The target is a bacterial addiction module antidote protein of the HigA family.

Target sequence (residues carry no prefix below): MLILWIAIKKGNSFVRRIIKNPITPGEMLKEEFLIPLKLTQRHFANHIGVDTKTINRVVKGRTALTPELAVKFAAAFSMNAEFWLNLQHAVDLWKIHKSGKNLPKPLIKAS

Starting antibody Fv (heavy chain H: and light chain L:, each numbered sequentially): VH: QVQLVQSGAEVKKPGSSVKVSCKASGYNIRRSIIHWVRQAPGQGLEWIGYIGLYFGEIEYNQKFKDKATITADESTNTAYMELSSLRSEDTAVYYCARINNVAAYWGQGTLVTVSS VL: DIQMTQSPSTLSASVGDRVTITCSASSSVNYIHWYQQKPGKAPKLLIYTTSNLASGVPARFSGSGSGTEFTLTISSLQPDDFATYYCHQFNNLPATFGQGTKVEVK

This is the structural model for those sequences.
């Protein structure tokens, strides 16, 4: 959860599991923030100082969320940037998993 | 819009178990964390734990770690909490809630009464 | 665990009064929520993230504070405001609520 994750994330990093068909940063932004706050993409883009097209591409899942944009999202909503970055990481790991072949064999045994 | 509908009240004997359901509508449960909170008669609110589906997390209040089991079924958009080894002090209203930094939506509550 | 302590536990007030409820955290938290609860009903969000008024909540409600000290204020108490109020932190697990403040008719 966006808020609760920020509130409780004081120790361990998240476990990096492959999450099937993960929720994108764009979907999270639109559905859990913009709509509940009654904010348009234009209004939000203007508030954080980026082009509306940039926000629209992220919302549509056309472009990855950059670290710079993740920091701006986090600042806008008074939350931790790692939340937004971890959403993008889940998307990236899922894409690799879907296409993943040729992963190296382990050099060490997992514990 | 956002609505959490819980299963009906239950009367249980000590030592038995109960499974409370929490069906979400108006949003996809995958995007949120569902909290479970209890309120004993005449008492305040006590957090039990949560399940967060977008990162695949489950966290418990240590007090309830051996009492409660939280699960979810994405295909029915429903979260569940099972309480085991019920005792009379487990008599309470149990709530599910979707809580984030900009909103909180609570189910109507489920009264679980544990009596001999 | 972070303990949330509300003051007062019970408050007698009349319609029109300014009501102030405080919530003290045993260690610093980033923000809190405030809820209103009436008998037989689920809690209702009043204030999110310390100071933001939730949708549909009258403007007479406000929240402030930071660190360990937080305040809920009702500028002019109305009949609908007689209820129990809870503060809530979920910065640190376990998430914790204050013990509640019952606002009752004088």

Every structure here, and every gain, loss or lack of change, is estimated by computation rather than measured.

## Trial 1: L:N91Q

What does L:N91Q, a slightly longer amide in CDR-L3, do? It is predicted to be neutral. L:Asn91 has no stable contact with the target, and although the pose shifts, glutamine only grazes Met1. The starting design remains the parent sequence, the best so far and the basis for the next trial.

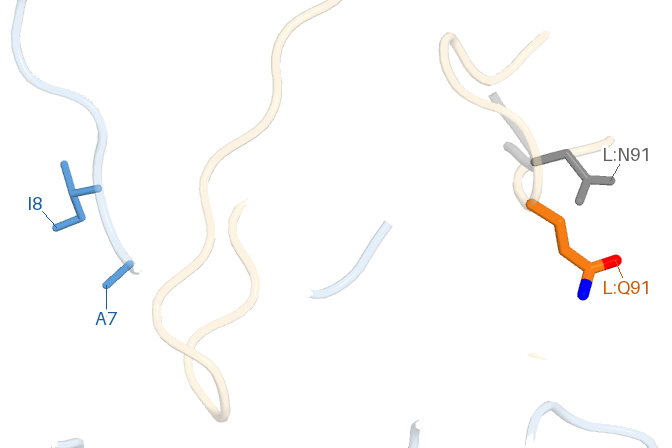
L:N91Q near Ala7 and Ile8, with the old side chain gray, the new one orange and target residues blue. Throughout, dashed lines are the polar contacts of just the one model drawn; only those that persist from model to model count as bonds in the text.

## Trial 2: H:N100I

How does a branched hydrocarbon fare in CDR-H3, with H:N100I? The modelled interaction gets far weaker. H:Asn100 only brushes Glu32, yet with isoleucine the complex cannot be placed reliably. So faint a contact does not explain the loss; asparagine may support the loop's shape. The substitution is dropped.

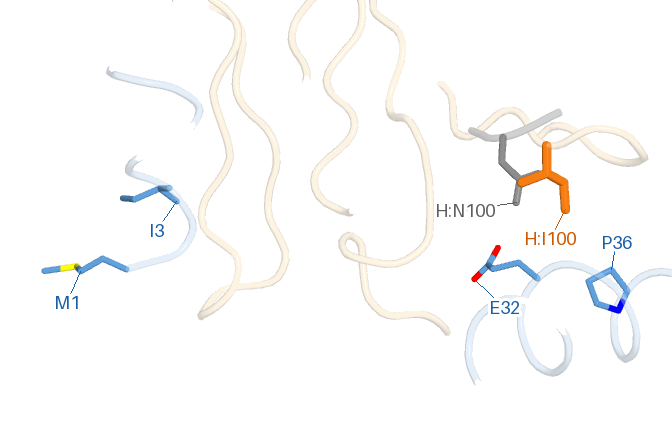
H:N100I with Met1, Ile3, Glu32 and Pro36.

## Trial 3: H:R31E

What happens when H:R31E reverses a charge in CDR-H1? The change is predicted to be strongly deleterious and is discarded. H:Arg31 lies against Ile23, Glu27, Glu31 and Glu32, forming salt bridges with Glu27 and Glu32. The variant has no dependable binding pose, plausibly because the acidic cluster repels another carboxylate.

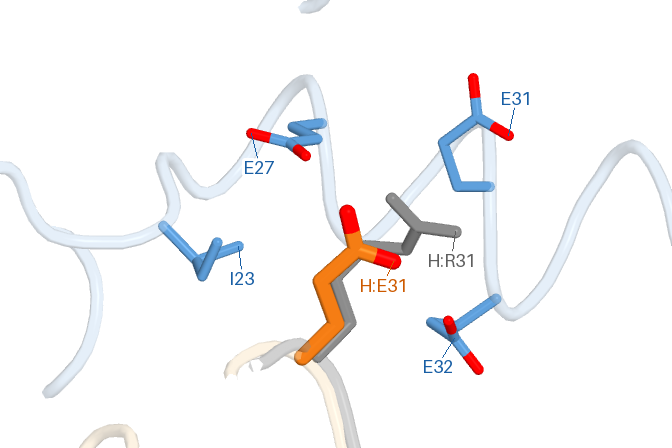
H:R31E laid onto the parent's pose, with Ile23, Glu27, Glu31 and Glu32.

## Trial 4: H:N100M

And what of a flexible, unbranched side chain, with H:N100M? The modelled interaction weakens, so asparagine stays. The pose shifts, a faint contact with Glu32 gives way to one with Met28, and L:Tyr31 meets Leu2. With both hydrophobic replacements doing worse, the position seems to prefer a small polar residue.

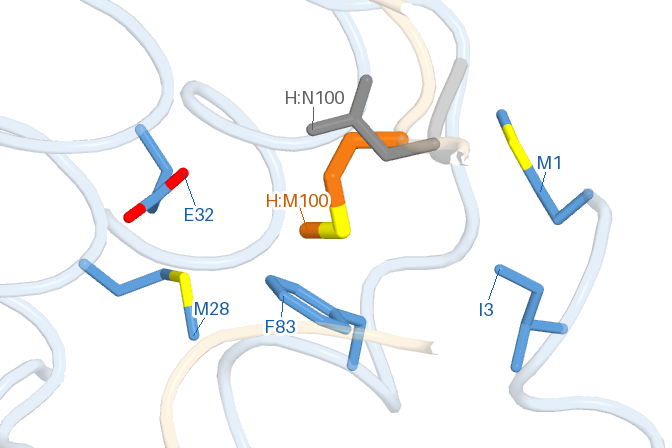
H:N100M with Met1, Ile3, Met28, Glu32 and Phe83.

## Trial 5: H:I99Y

What does H:I99Y, an aromatic ring next door in CDR-H3, bring? It is predicted to be deleterious and is not kept. Neither residue engages the target consistently, so direct contacts offer no explanation. The pose moves, perhaps because the ring disturbs the loop.

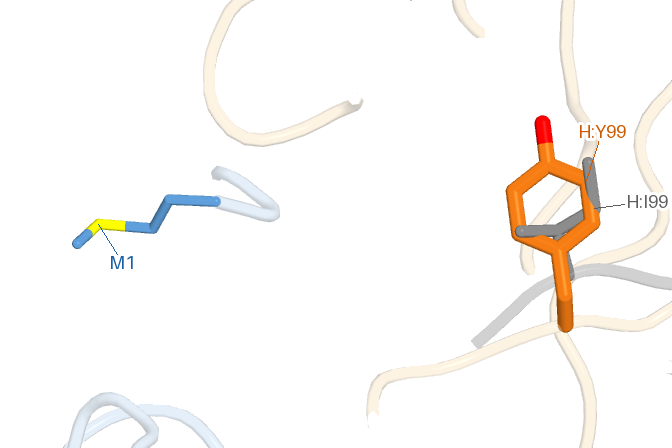
H:I99Y near Met1.

## Trial 6: H:G52F + L:Y31F

What follows when H:G52F + L:Y31F adds a ring to CDR-H2 and removes a hydroxyl from CDR-L1? The modelled interaction gets stronger, and both enter the parent sequence.

Neither original residue has a lasting target contact. Now H:Phe52 rests against Ile3 and Phe83, while L:Phe31 skims Ser78. In the shifted pose, H:Ser32 hydrogen-bonds to Glu32, H:Arg31 trades packing against Glu27 for Met28, and H:Tyr54 leaves Met28 and Phe83 and gains Ile19. Covering hydrophobic surface is a plausible benefit, but this trial cannot divide the credit.

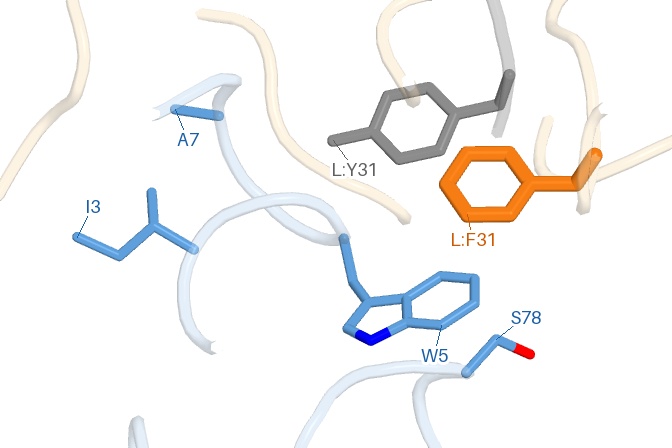
L:Y31F with Ile3, Trp5, Ala7 and Ser78.

## Trial 7: H:I29V + L:L93E

How does H:I29V + L:L93E, trimming a CDR-H1 side chain and adding an acid to CDR-L3, compare? The pair is predicted to be beneficial and is carried forward. Heavy-chain position 29 makes no stable target contact before or after. L:Leu93 leans on Lys9, but glutamate loses that contact and forms no lasting salt bridge. The pose shifts, and the contacts leave the gain unexplained.

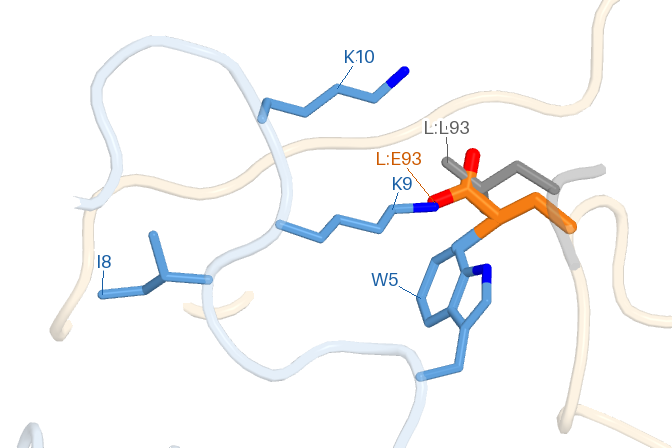
L:L93E with Trp5, Ile8, Lys9 and Lys10.

## Trial 8: H:Y50W + L:F31D

What about H:Y50W + L:F31D, a larger ring in CDR-H2 and an acid in CDR-L1? The modelled interaction gets weaker, and neither is retained. H:Tyr50 sits against Trp5, a contact tryptophan fails to hold. L:Phe31 by now contacts Leu2 and Ser78, whereas aspartate just reaches Ser78. Lost packing at either site could be responsible.

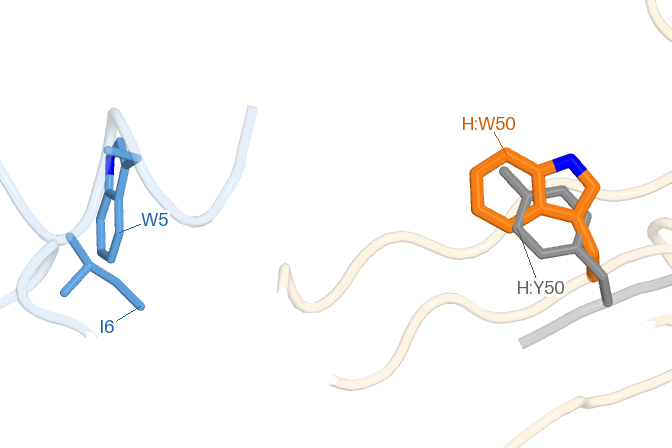
H:Y50W with Trp5 and Ile6.

## Trial 9: H:F55Y

Does adding a hydroxyl in CDR-H2, with H:F55Y, matter? The predicted effect is neutral, and phenylalanine stays. H:Phe55 touches Ile19, Asn86 and Leu87, while tyrosine keeps only Ile19, and H:Arg31 loses Met28. That these losses cost so little suggests that not every contact carries much weight.

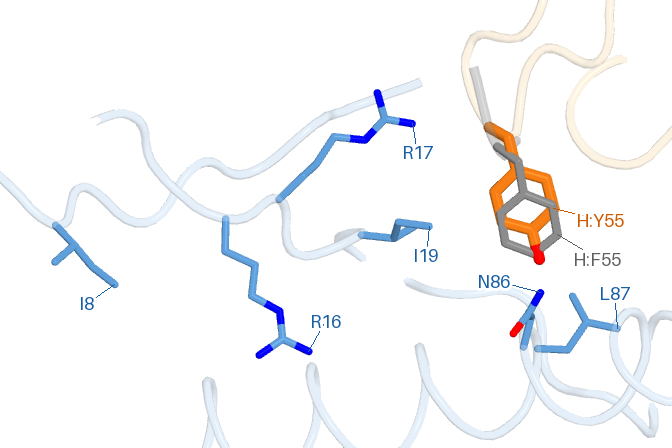
H:F55Y with Ile8, Arg16, Arg17, Ile19, Asn86 and Leu87.

## Trial 10: H:R31M

What if H:R31M leaves this CDR-H1 side chain long but uncharged? The substitution is predicted to be beneficial and joins the parent sequence. Arginine's salt bridges, now to Glu27, Glu31 and Glu32, disappear, but methionine preserves the packing against Ile23, Met28, Glu31 and Glu32.

Exposed salt bridges often repay little of the cost of stripping water from their charges. Methionine may fill the same space without that cost, while also avoiding the repulsion glutamate would face.

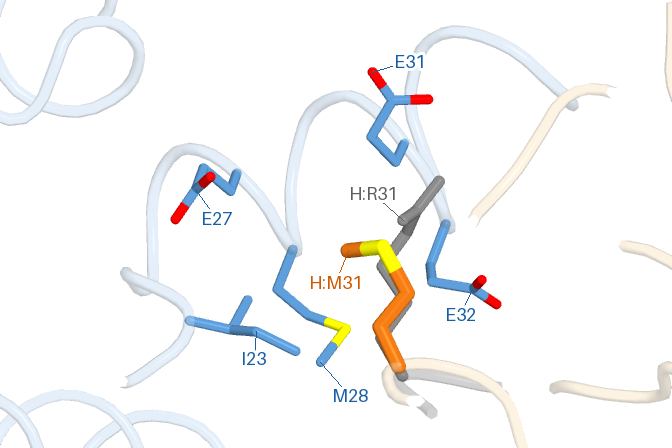
H:R31M with Ile23, Glu27, Met28, Glu31 and Glu32.

## Trial 11: L:S55D

What does an acid in CDR-L2 do, with L:S55D? The modelled interaction is essentially unchanged, so serine remains. L:Ser55 touches Lys38 and hydrogen-bonds to it; aspartate stays in contact and forms a salt bridge instead. This loop lysine appears to accept either partner.

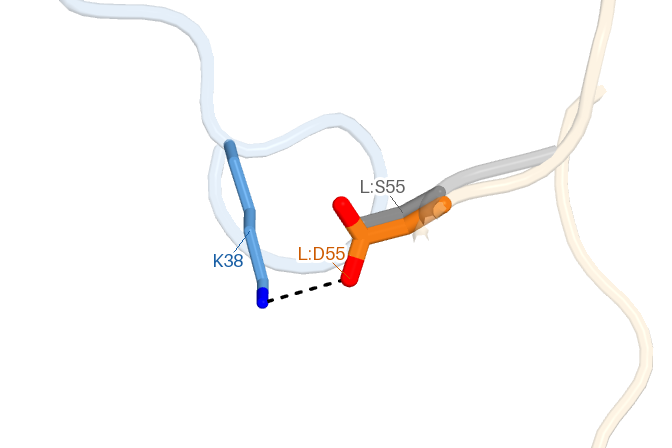
L:S55D with Lys38.

## Trial 12: H:F52V

What comes of H:F52V, a smaller hydrophobic residue in CDR-H2? It is predicted to be severely deleterious and is rejected. H:Phe52 lies against Phe83, and with valine no reliable arrangement of the complex emerges. Valine is probably too short to replace the ring. This supports a role for H:Phe52 in trial 6, though valine's branching may also strain a loop that originally held glycine.

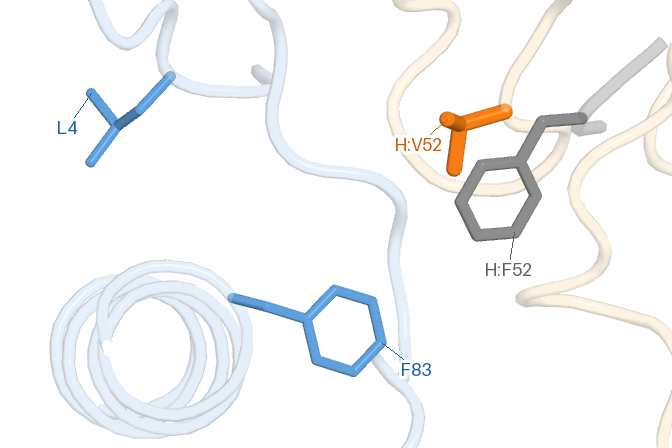
H:F52V with Leu4 and Phe83.

## Trial 13: H:G26A

Does H:G26A, one added methyl in CDR-H1, register? It is predicted to be neutral. Neither glycine nor alanine holds a contact with the target, and the loop apparently tolerates both. The parent sequence is unchanged.

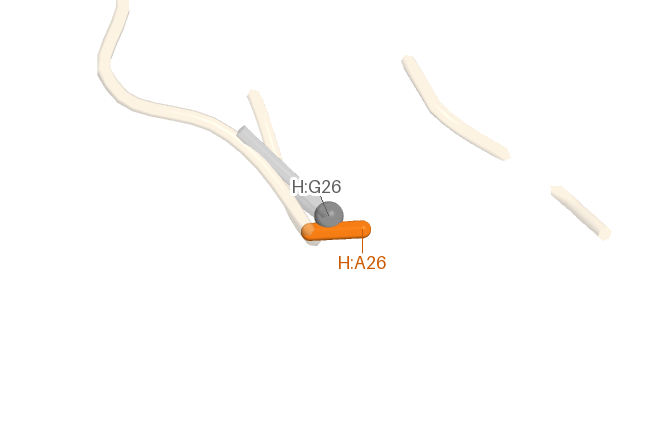
H:G26A, with no target residue close enough to be drawn.

## Trial 14: H:R98K

How do two positive side chains compare in CDR-H3, with H:R98K? The modelled interaction stays about level, and arginine is kept. Lysine preserves the salt bridge to Glu32 but loses the hydrogen bond to the Glu31 backbone. Contacts of H:Met31 with Glu32 and H:Tyr105 with Pro36 also lapse. The shared charge may be what matters most.

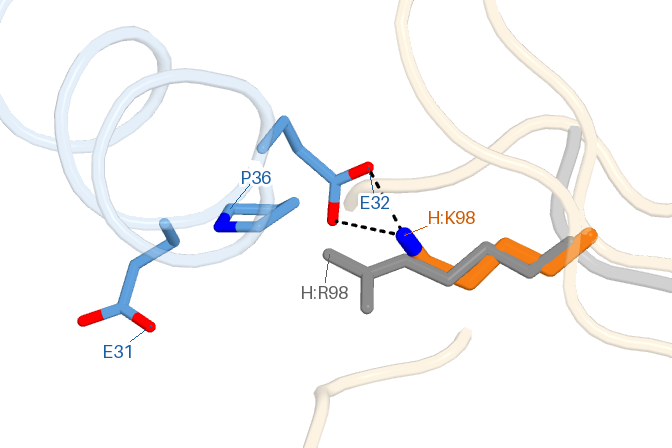
H:R98K with Glu31, Glu32 and Pro36.

## Trial 15: H:Y27F

What does removing a CDR-H1 hydroxyl through H:Y27F do? The modelled interaction strengthens, and the parent sequence takes up the substitution. H:Tyr27 grazes Glu32, phenylalanine has no persistent target contact, and H:Tyr105 loses Pro36. The contacts do not account for the gain, which might arise within the antibody.

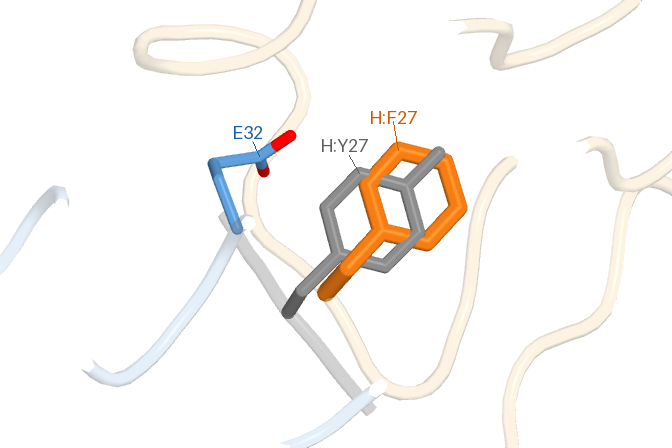
H:Y27F near Glu32.

## Trial 16: H:M31S

How does a short polar residue fare in CDR-H1, with H:M31S? It is predicted to be deleterious, so methionine stays. H:Met31 spans Ile23, Glu27, Met28, Glu31 and Glu32, whereas serine only meets Met28 and hydrogen-bonds to Glu32. Taken with arginine and glutamate, this suggests that the site rewards long-reaching packing, preferably uncharged and certainly not acidic.

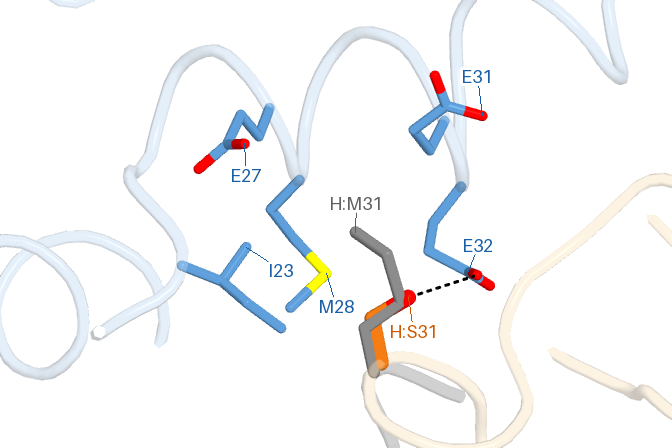
H:M31S with Ile23, Glu27, Met28, Glu31 and Glu32.

## Trial 17: H:Y54L + H:N101K

What results from H:Y54L + H:N101K, removing a ring from CDR-H2 and adding a charge to CDR-H3? The modelled interaction becomes much weaker, and both are discarded.

H:Tyr54 nestles among Ile19, Pro22, Ile23 and Leu87 and hydrogen-bonds to the Ile23 backbone; leucine retains only the packing with Ile23. H:Asn101 hydrogen-bonds to the backbones of Phe77 and Ser78, while lysine rests against Ser78 and keeps only that bond. As the pose shifts, H:Asn100 gains a hydrogen bond to Glu32, but H:Arg30 loses packing with Ile23, H:Phe55 with Asn86, and L:Phe31 with Ser78. Either substitution, or both, could cause the drop.

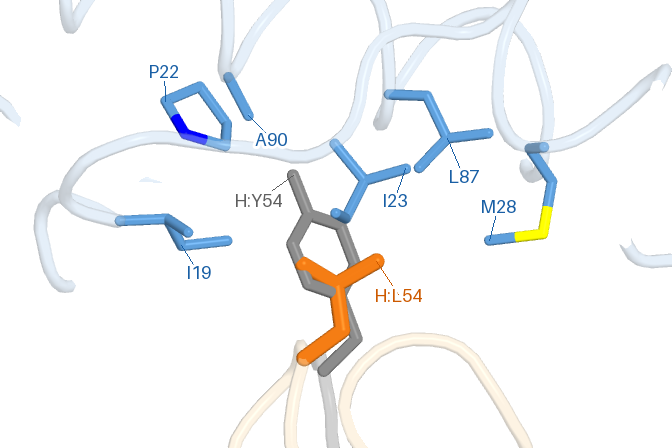
H:Y54L with Ile19, Pro22, Ile23, Met28, Leu87 and Ala90.

## Trial 18: L:F31L

What happens when L:F31L makes this CDR-L1 residue aliphatic? The change is predicted to be neutral and is not adopted. Phenylalanine lies against Ser78 and leucine only brushes it, so close ring contact here seems dispensable.

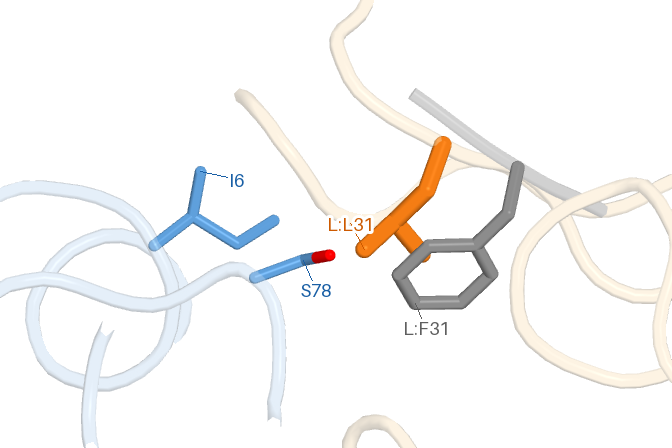
L:F31L with Ile6 and Ser78.

## What the target wants

The best design is the parent sequence from trial 15, carrying H:Y27F + H:I29V + H:R31M + H:G52F + L:Y31F + L:L93E. It is predicted to bind far better than the start, with a confidently modelled interface.

Final sequence: VH: QVQLVQSGAEVKKPGSSVKVSCKASGFNVRMSIIHWVRQAPGQGLEWIGYIFLYFGEIEYNQKFKDKATITADESTNTAYMELSSLRSEDTAVYYCARINNVAAYWGQGTLVTVSS VL: DIQMTQSPSTLSASVGDRVTITCSASSSVNFIHWYQQKPGKAPKLLIYTTSNLASGVPARFSGSGSGTEFTLTISSLQPDDFATYYCHQFNNEPATFGQGTKVEVK

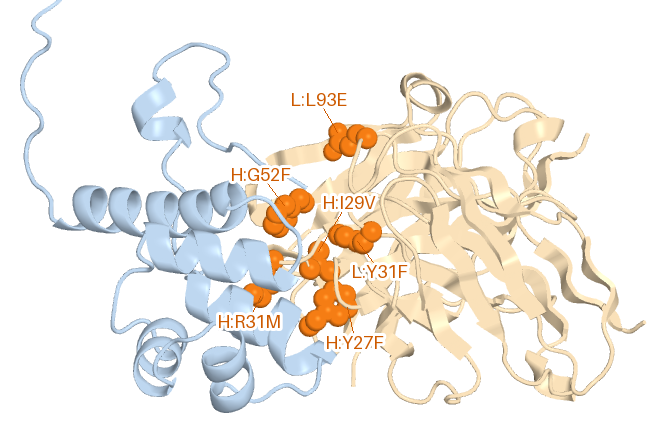
The whole final complex, with the target pale blue, the binder pale orange and side chains that differ from the start as orange spheres.

The predictions favor an interface carried mainly by the heavy chain. They prefer a long, uncharged side chain at H:31, across Ile23 and the helix bearing Glu27 to Glu32, and an aromatic ring at H:52 against Phe83. H:Tyr54 and H:Phe55 cover the patch around Ile19 and Leu87, with tyrosine tolerated at H:55. At H:27, phenylalanine is favored over tyrosine.

Polar contacts surround this packing. Glu32 pairs with arginine or lysine at H:98 and hydrogen-bonds to H:Ser32. The target's backbone is held by H:Arg30 at Lys20 and Asn21, H:Asn100 at Glu32, and H:Asn101 at Phe77 and Ser78. H:Val102 and L:Tyr48 cover Leu37, while L:31 accepts phenylalanine or leucine and L:55 serine or aspartate.

The predictions argue against glutamate or serine at H:31, valine at H:52, tyrosine at H:99 and hydrophobic residues at H:100. They also disfavor H:Y54L + H:N101K and H:Y50W + L:F31D, though only as pairs. Even beside this target's acidic cluster, they favor well-fitted packing at H:31 over extra salt bridges.